Student: The target is a bacterial KGK domain protein: MKPKFADAEAWEQAQLLLQPAYIRLLDNLRKQLEGSSWKESYRKVDFPIPGYELCLGRGGREIAVNLWDLCFKVCFRAYPPLFADDDAEYVEVEIDTNLFDPETGNVDWQRLDTKAQVRVEEVFARLPKLK

The starting minibinder is: MEKFKESLEALKEFAKKAFGNEEIFKEFEEKLDKVIKAIDEGNLEETKKTIEEAIDYLIKNSSKVPGGRIALENLIILDQTLYFLYEMPNYLFQ

This is the structural model for those sequences.
Amino acid sequence: MKPKFADAEAWEQAQLLLQPAYIRLLDNLRKQLEGSSWKESYRKVDFPIPGYELCLGRGGREIAVNLWDLCFKVCFRAYPPLFADDDAEYVEVEIDTNLFDPETGNVDWQRLDTKAQVRVEEVFARLPKLK
Amino acid sequence: MEKFKESLEALKEFAKKAFGNEEIFKEFEEKLDKVIKAIDEGNLEETKKTIEEAIDYLIKNSSKVPGGRIALENLIILDQTLYFLYEMPNYLFQ
Repeated sequence: MKPKFADAEAWEQAQLLLQPAYIRLLDNLRKQLEGSSWKESYRKVDFPIPGYELCLGRGGREIAVNLWDLCFKVCFRAYPPLFADDDAEYVEVEIDTNLFDPETGNVDWQRLDTKAQVRVEEVFARLPKLK
Repeated sequence: MEKFKESLEALKEFAKKAFGNEEIFKEFEEKLDKVIKAIDEGNLEETKKTIEEAIDYLIKNSSKVPGGRIALENLIILDQTLYFLYEMPNYLFQ
């Protein structure tokens, strides 16, 4: 499902967050993979949004992580919505405004990086452990 | 688009220093120069196409050189930023 923004302000906030979130997510993913036994590769995907998946493989097992999905889990509140209509092309999203400095309106990079780190840790926590 | 060109020029310098393989660097440099040319010509469709070609090249070759994954990740960021700026606005206010 594609994100739908309530108004122009929400769209402008998303513009400020998405590239920084992408940067922090990829940096955190790379750090977690350094020294690990997982083999990583990227692949292009077209659905639901044209983008990329990070594929992690080990011992004949593979897990795929959609990069837009991670990005949305950082930038938006309560993403994905628990009661979203699976048939809808769009889902209305709410910006996580805690990621901004309320005095300047700029992105709070420390809060952003902390949330991105948590989302990446969740990915690695669900990976199978080898025996 | 001027920041995109700066990012692409910086990526060429990074690859020149990091890759350590002249053939892979020169092929990658050629891919990036096509992106820069498309940007200079103001051709958004060609810019998207040539970025994807550079990404396809690195998907196949990034494991063969130091810094190849960092270069691939930077290109993915640029590609997805273009998609967000020029494709996602089509569903604002719906």

Tutor: All structures and binding outcomes here are computed predictions, not measurements.

Student: Binder T81, in the fourth helix, rests against target Q19. Tell me if T81V compromises binding.

Tutor: It doesn't; it is predicted to strengthen it. Valine still meets Q19, and binder F84, L85 and M88 gain contacts with target F5, Q15 and P3, respectively. A methyl probably suits this packing site better than a hydroxyl. This design becomes the reference, the best so far, on which further edits are made.

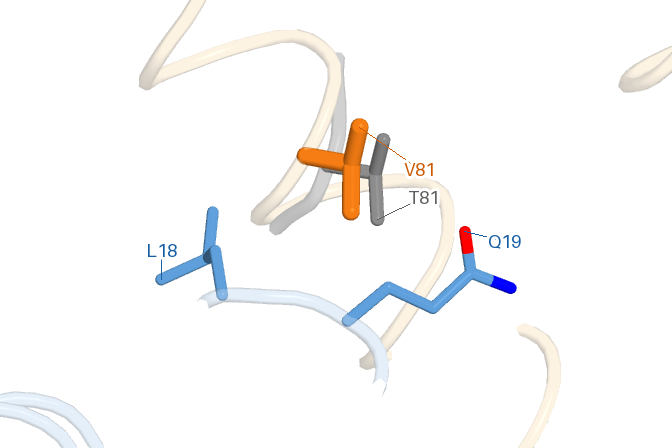
T81V beside target L18 and Q19, with the old side chain gray, the new one orange and target residues blue. Only one of the repeated predictions is pictured each time, with dashes for its possible hydrogen bonds; the discussion ignores those that don't recur across predictions.

Student: Binder Y83 touches target I49, P50 and W68. What is your best estimate: does Y83L strengthen, weaken or preserve binding?

Tutor: Weakens, by this prediction, so Y83 stays. Leucine reaches only P50, which suggests it is too small to span the target's loop and the nearby tryptophan.

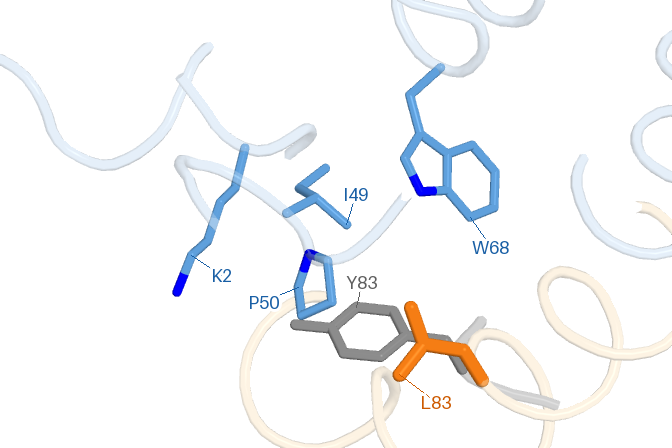
Y83L with target K2, I49, P50 and W68.

Student: Consider P89M, where the binder's proline just grazes target W11. Does it raise, lower or preserve binding?

Tutor: Preserves it, as modelled. Methionine lies more fully against W11, but the added contact brings no clear benefit, and the reference keeps proline.

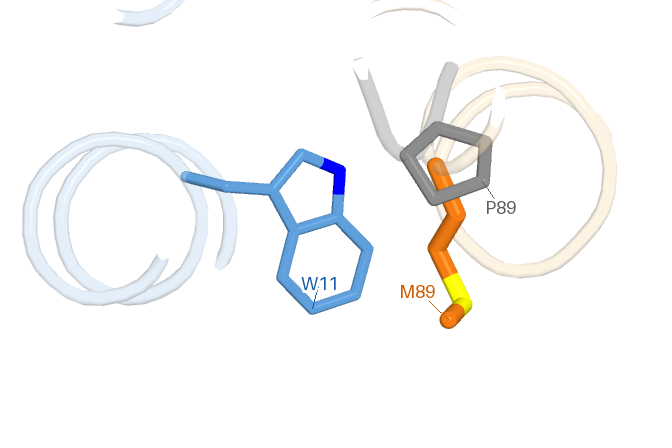
P89M next to target W11.

Student: Binder M88 sits among target P3, I49, W68 and F72, with its backbone hydrogen-bonded to W11. Can the M88S design out-bind the reference?

Tutor: No, it is predicted to fall short, and M88 remains. Serine touches only W11. A short polar side chain probably leaves this hydrophobic hollow unfilled.

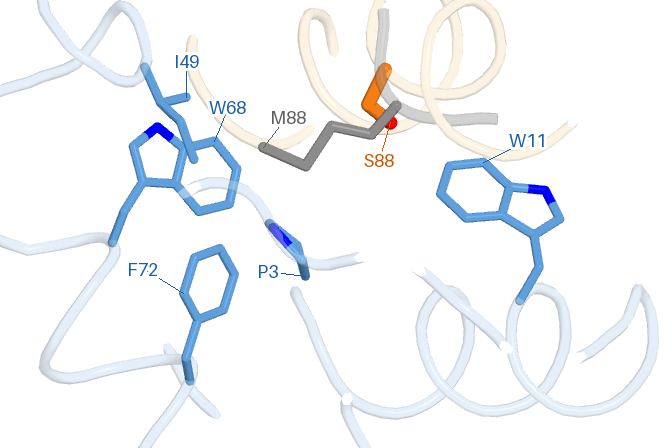
M88S among target P3, W11, I49, W68 and F72.

Student: The binder's terminal Q94 has no lasting contact with the target. Tell me if Q94D compromises binding.

Tutor: No, predicted binding is intact. Aspartate finds no steady partner either, which may be why its charge matters little. The reference is unchanged.

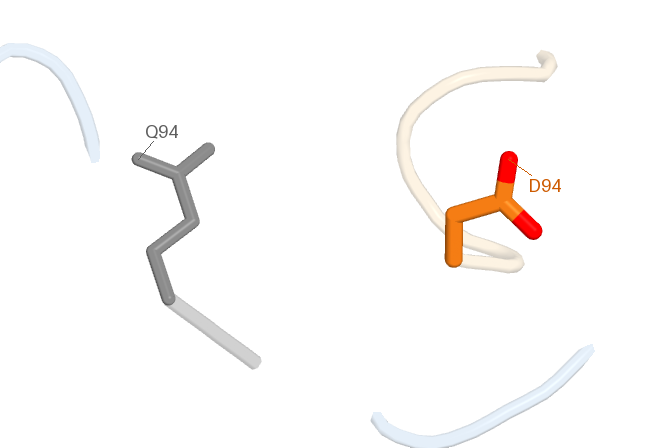
Q94D, with the old binder overlaid on the new pose and no target residue near enough to draw.

Student: Back to binder Y83, against target I49, P50 and W68. Would you estimate that Y83F strengthens, weakens or preserves binding?

Tutor: Weakens, by the computed estimate, so tyrosine stays. Phenylalanine keeps those partners, though farther away binder E73 loses its hydrogen bond to target Y42. Both replacements at position 83 lack the hydroxyl, so it may matter, but the local contacts don't show why.

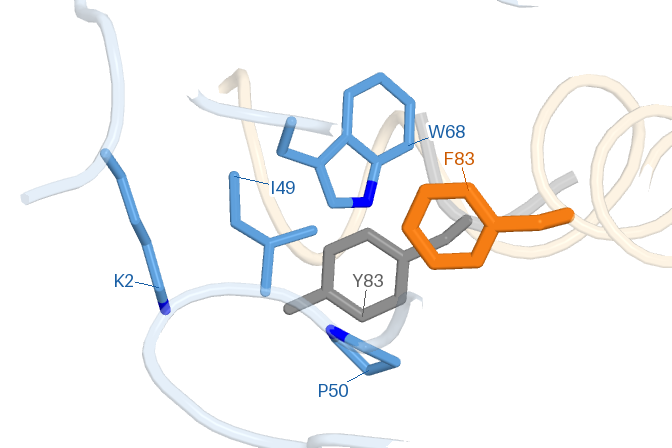
Y83F with target K2, I49, P50 and W68.

Student: Consider I55Q, in the binder's third helix, where isoleucine leans on target Y52. Does it raise, lower or preserve binding?

Tutor: Lowers it, in the prediction, and the edit is dropped. Glutamine still touches Y52 and even hydrogen-bonds to it. That bond may not repay the cost of immobilizing a flexible amide and stripping away its water.

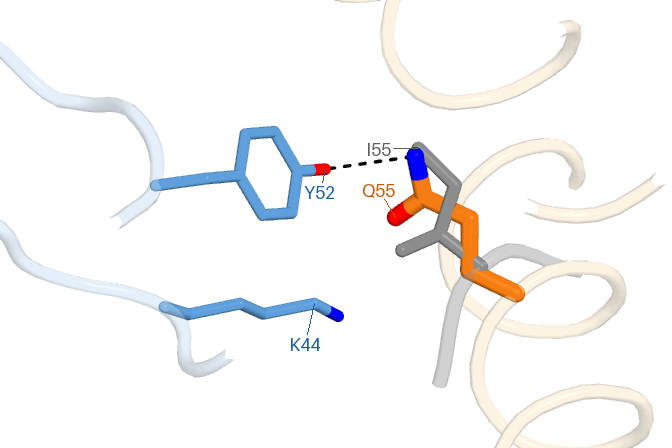
I55Q near target K44 and Y52.

Student: Binder Y91 only brushes target F5. Can the Y91M design out-bind the reference?

Tutor: No, a tie is predicted, so Y91 stays. Methionine makes the same glancing contact, suggesting that the aromatic ring is dispensable here.

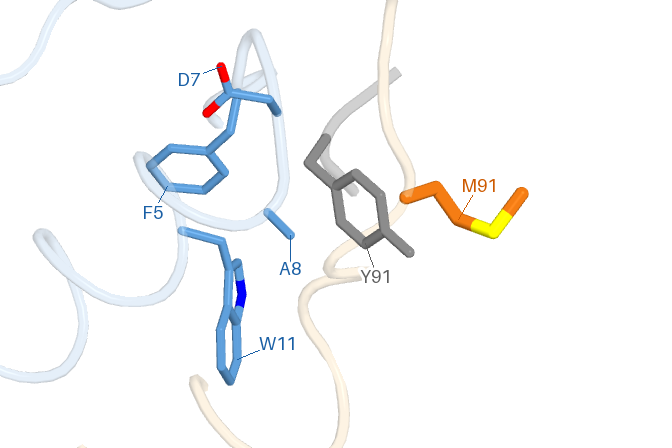
Y91M with target F5, D7, A8 and W11.

Student: Binder V81 lies against target Q19. Tell me if V81N compromises binding.

Tutor: Yes, modelled binding is compromised, and valine is kept. Asparagine holds the Q19 contact and adds a hydrogen bond to it. Since valine beats both threonine and asparagine, this site seems to prefer a nonpolar side chain despite its polar neighbor.

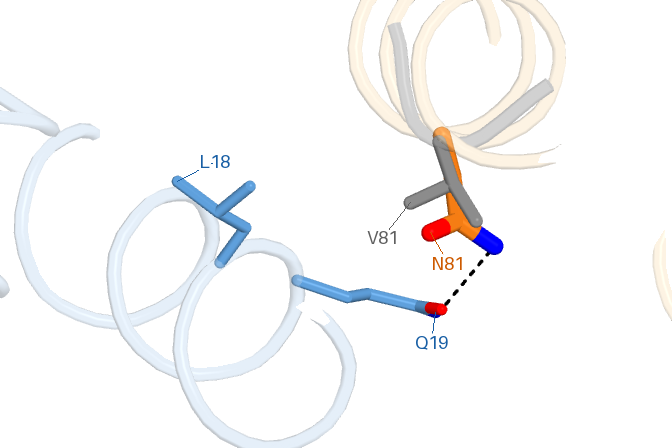
V81N beside target L18 and Q19.

Student: Binder I77 nestles against Q19, Y22, I23 and L26 on a target helix. Do you expect I77M to strengthen, weaken or preserve binding?

Tutor: It is expected to preserve it, leaving the reference as it is. Methionine retains only Y22, so the contacts don't readily explain the tie.

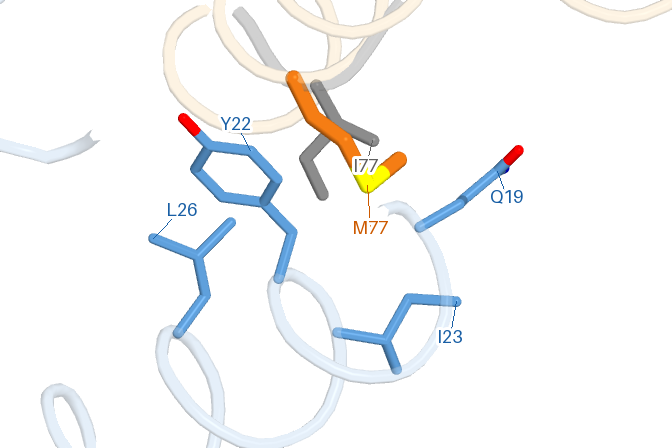
I77M facing target Q19, Y22, I23 and L26.

Student: Consider Q80H, where the binder's glutamine touches target Y22 and W68. Does it raise, lower or preserve binding?

Tutor: Raises it, as predicted by the model. Histidine keeps both partners, reaches target G51 and L67, and hydrogen-bonds to Y22 and the backbone of target Y52. Its rigid ring probably fills the site while positioning its nitrogens for those bonds. Q80H joins T81V in the reference.

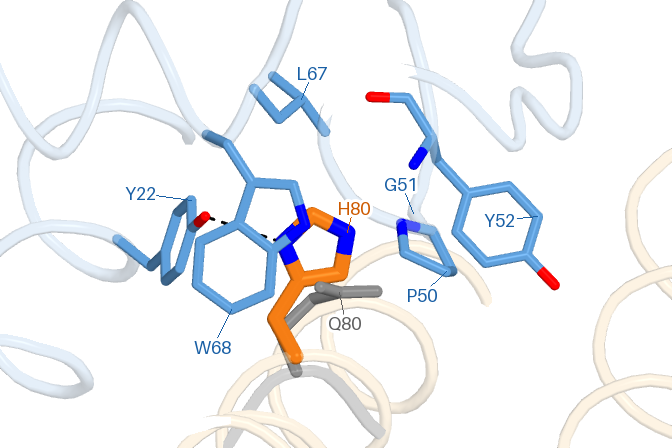
Q80H among target Y22, P50, G51, Y52, L67 and W68.

Student: Binder L85 rests on target W11 and Q15. Can the L85K design out-bind this reference?

Tutor: No, it ties in the prediction, and leucine stays. Lysine only skims those residues. This may be an edge position where a charge can remain in water.

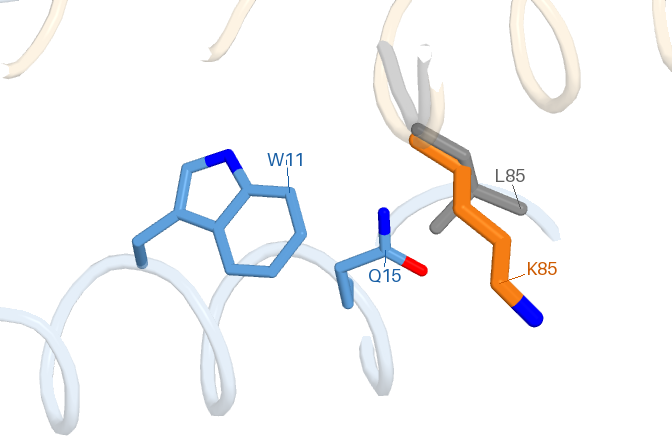
L85K beside target W11 and Q15.

Student: Binder I77 still contacts target Q19, Y22, I23 and L26. Tell me if I77Y compromises binding.

Tutor: Yes, predicted binding suffers, so I77 remains. Tyrosine keeps Q19 and Y22 but loses I23 and L26. Methionine loses those too without penalty, so the likelier problem is fitting in a bulky, rigid ring.

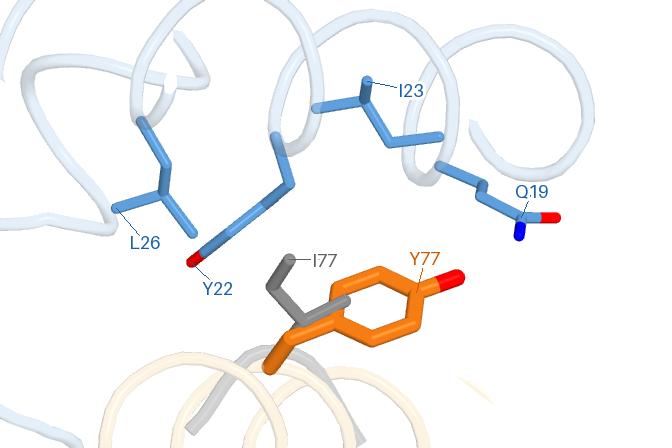
I77Y facing target Q19, Y22, I23 and L26.

Student: Returning to binder I55, on target Y52, could you estimate whether I55T strengthens, weakens or preserves binding?

Tutor: Preserves it, by this prediction, and the reference stands. Threonine also lies against Y52. Unlike glutamine, it shares isoleucine's branching near the backbone, so compact shape may count for more than strict hydrophobicity.

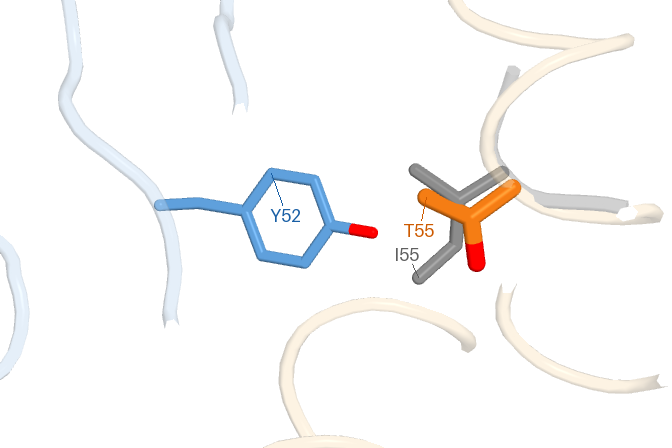
I55T against target Y52.

Student: Consider R69K. The binder's arginine touches target R30 and forms a salt bridge with target E40. Does the edit raise, lower or preserve binding?

Tutor: Preserves it, as computed, so arginine stays. Lysine touches E40 without the salt bridge. The hydrogen bonds from binder E73 to target Y42 and binder H80 to target Y22 also disappear, suggesting that none of these links is essential.

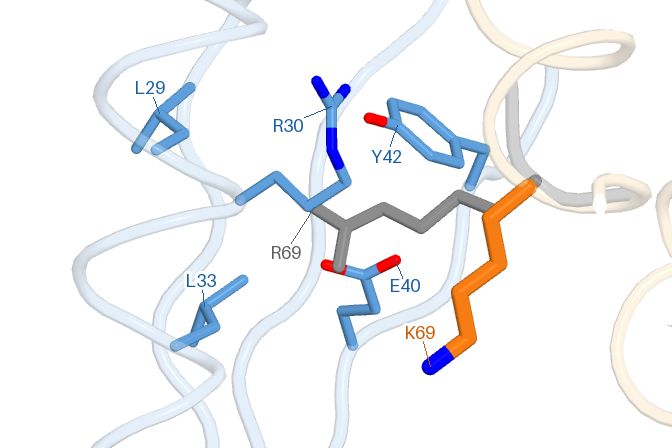
R69K near target L29, R30, L33, E40 and Y42.

Student: Binder H80 contacts target Y22, G51, L67 and W68, and hydrogen-bonds to Y22 and the Y52 backbone. Can the H80M design out-bind the reference?

Tutor: No, its predicted binding falls short, and histidine is retained. Methionine fits against Y22, Y52, L67 and W68 but makes neither bond. With glutamine also trailing histidine, the site appears to favor ring shape and hydrogen bonding together.

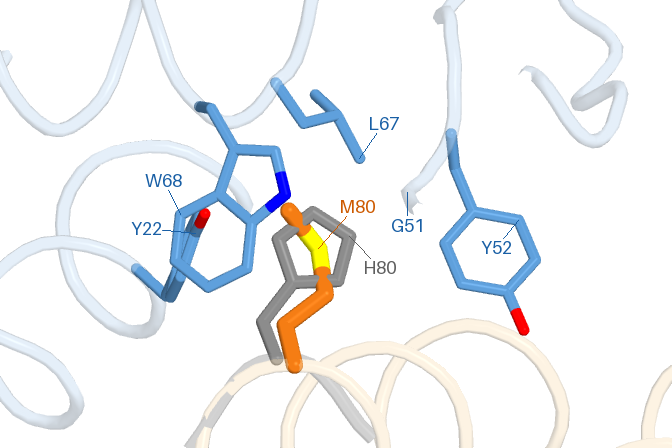
H80M among target Y22, G51, Y52, L67 and W68.

Student: L92, in the binder's tail, lies on target F5 and W11. Tell me if L92A compromises binding.

Tutor: It doesn't; modelled binding is stronger, and the edit is carried forward. Alanine gives up W11 but still touches F5 and forms a backbone-to-backbone hydrogen bond with it. Binder Y91 also gains a backbone hydrogen bond to target K4. The smaller side chain probably lets the two chains draw closer.

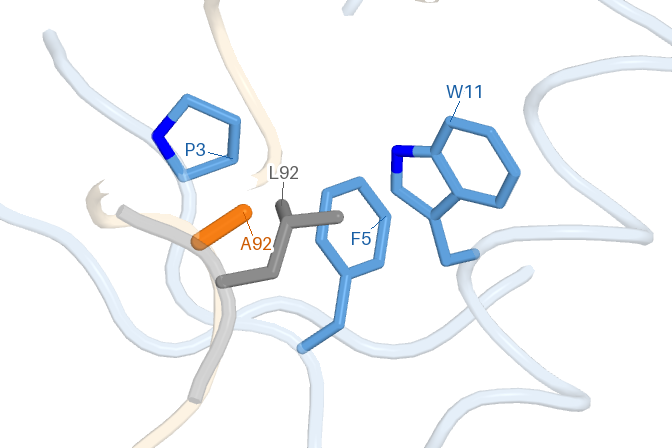
L92A with target P3, F5 and W11.

Student: Which design is best overall?

Tutor: The one combining T81V, Q80H and L92A, which is predicted to be far better than the start: MEKFKESLEALKEFAKKAFGNEEIFKEFEEKLDKVIKAIDEGNLEETKKTIEEAIDYLIKNSSKVPGGRIALENLIILDHVLYFLYEMPNYAFQ

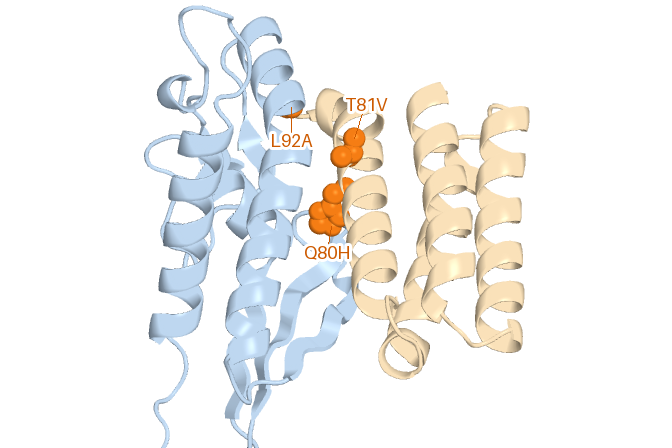
The final complex, with the target pale blue, the binder pale orange and the side chains changed by T81V, Q80H and L92A as orange spheres.

Student: What does this target want from a binder?

Tutor: The predictions favor an interface carried by the binder's fourth helix: histidine at 80 for packing and hydrogen bonding, a small nonpolar residue at 81, tyrosine at 83 against target I49, P50 and W68, and a long hydrophobic side chain at 88. They also favor a compact branched residue at 55, a nonaromatic hydrophobic one at 77, and a small one at 92 that allows backbone pairing with target F5. Binder E73, I76 and F84 contact the target too, but no edit tests them, while positions 69, 85, 89, 91 and 94 tolerate the replacements tried.

The predictions argue against shrinking binder M88 to serine, trading Y83 for leucine or phenylalanine, putting a bulky ring at 77, or placing an amide at 55 or 81, even when it adds a hydrogen bond.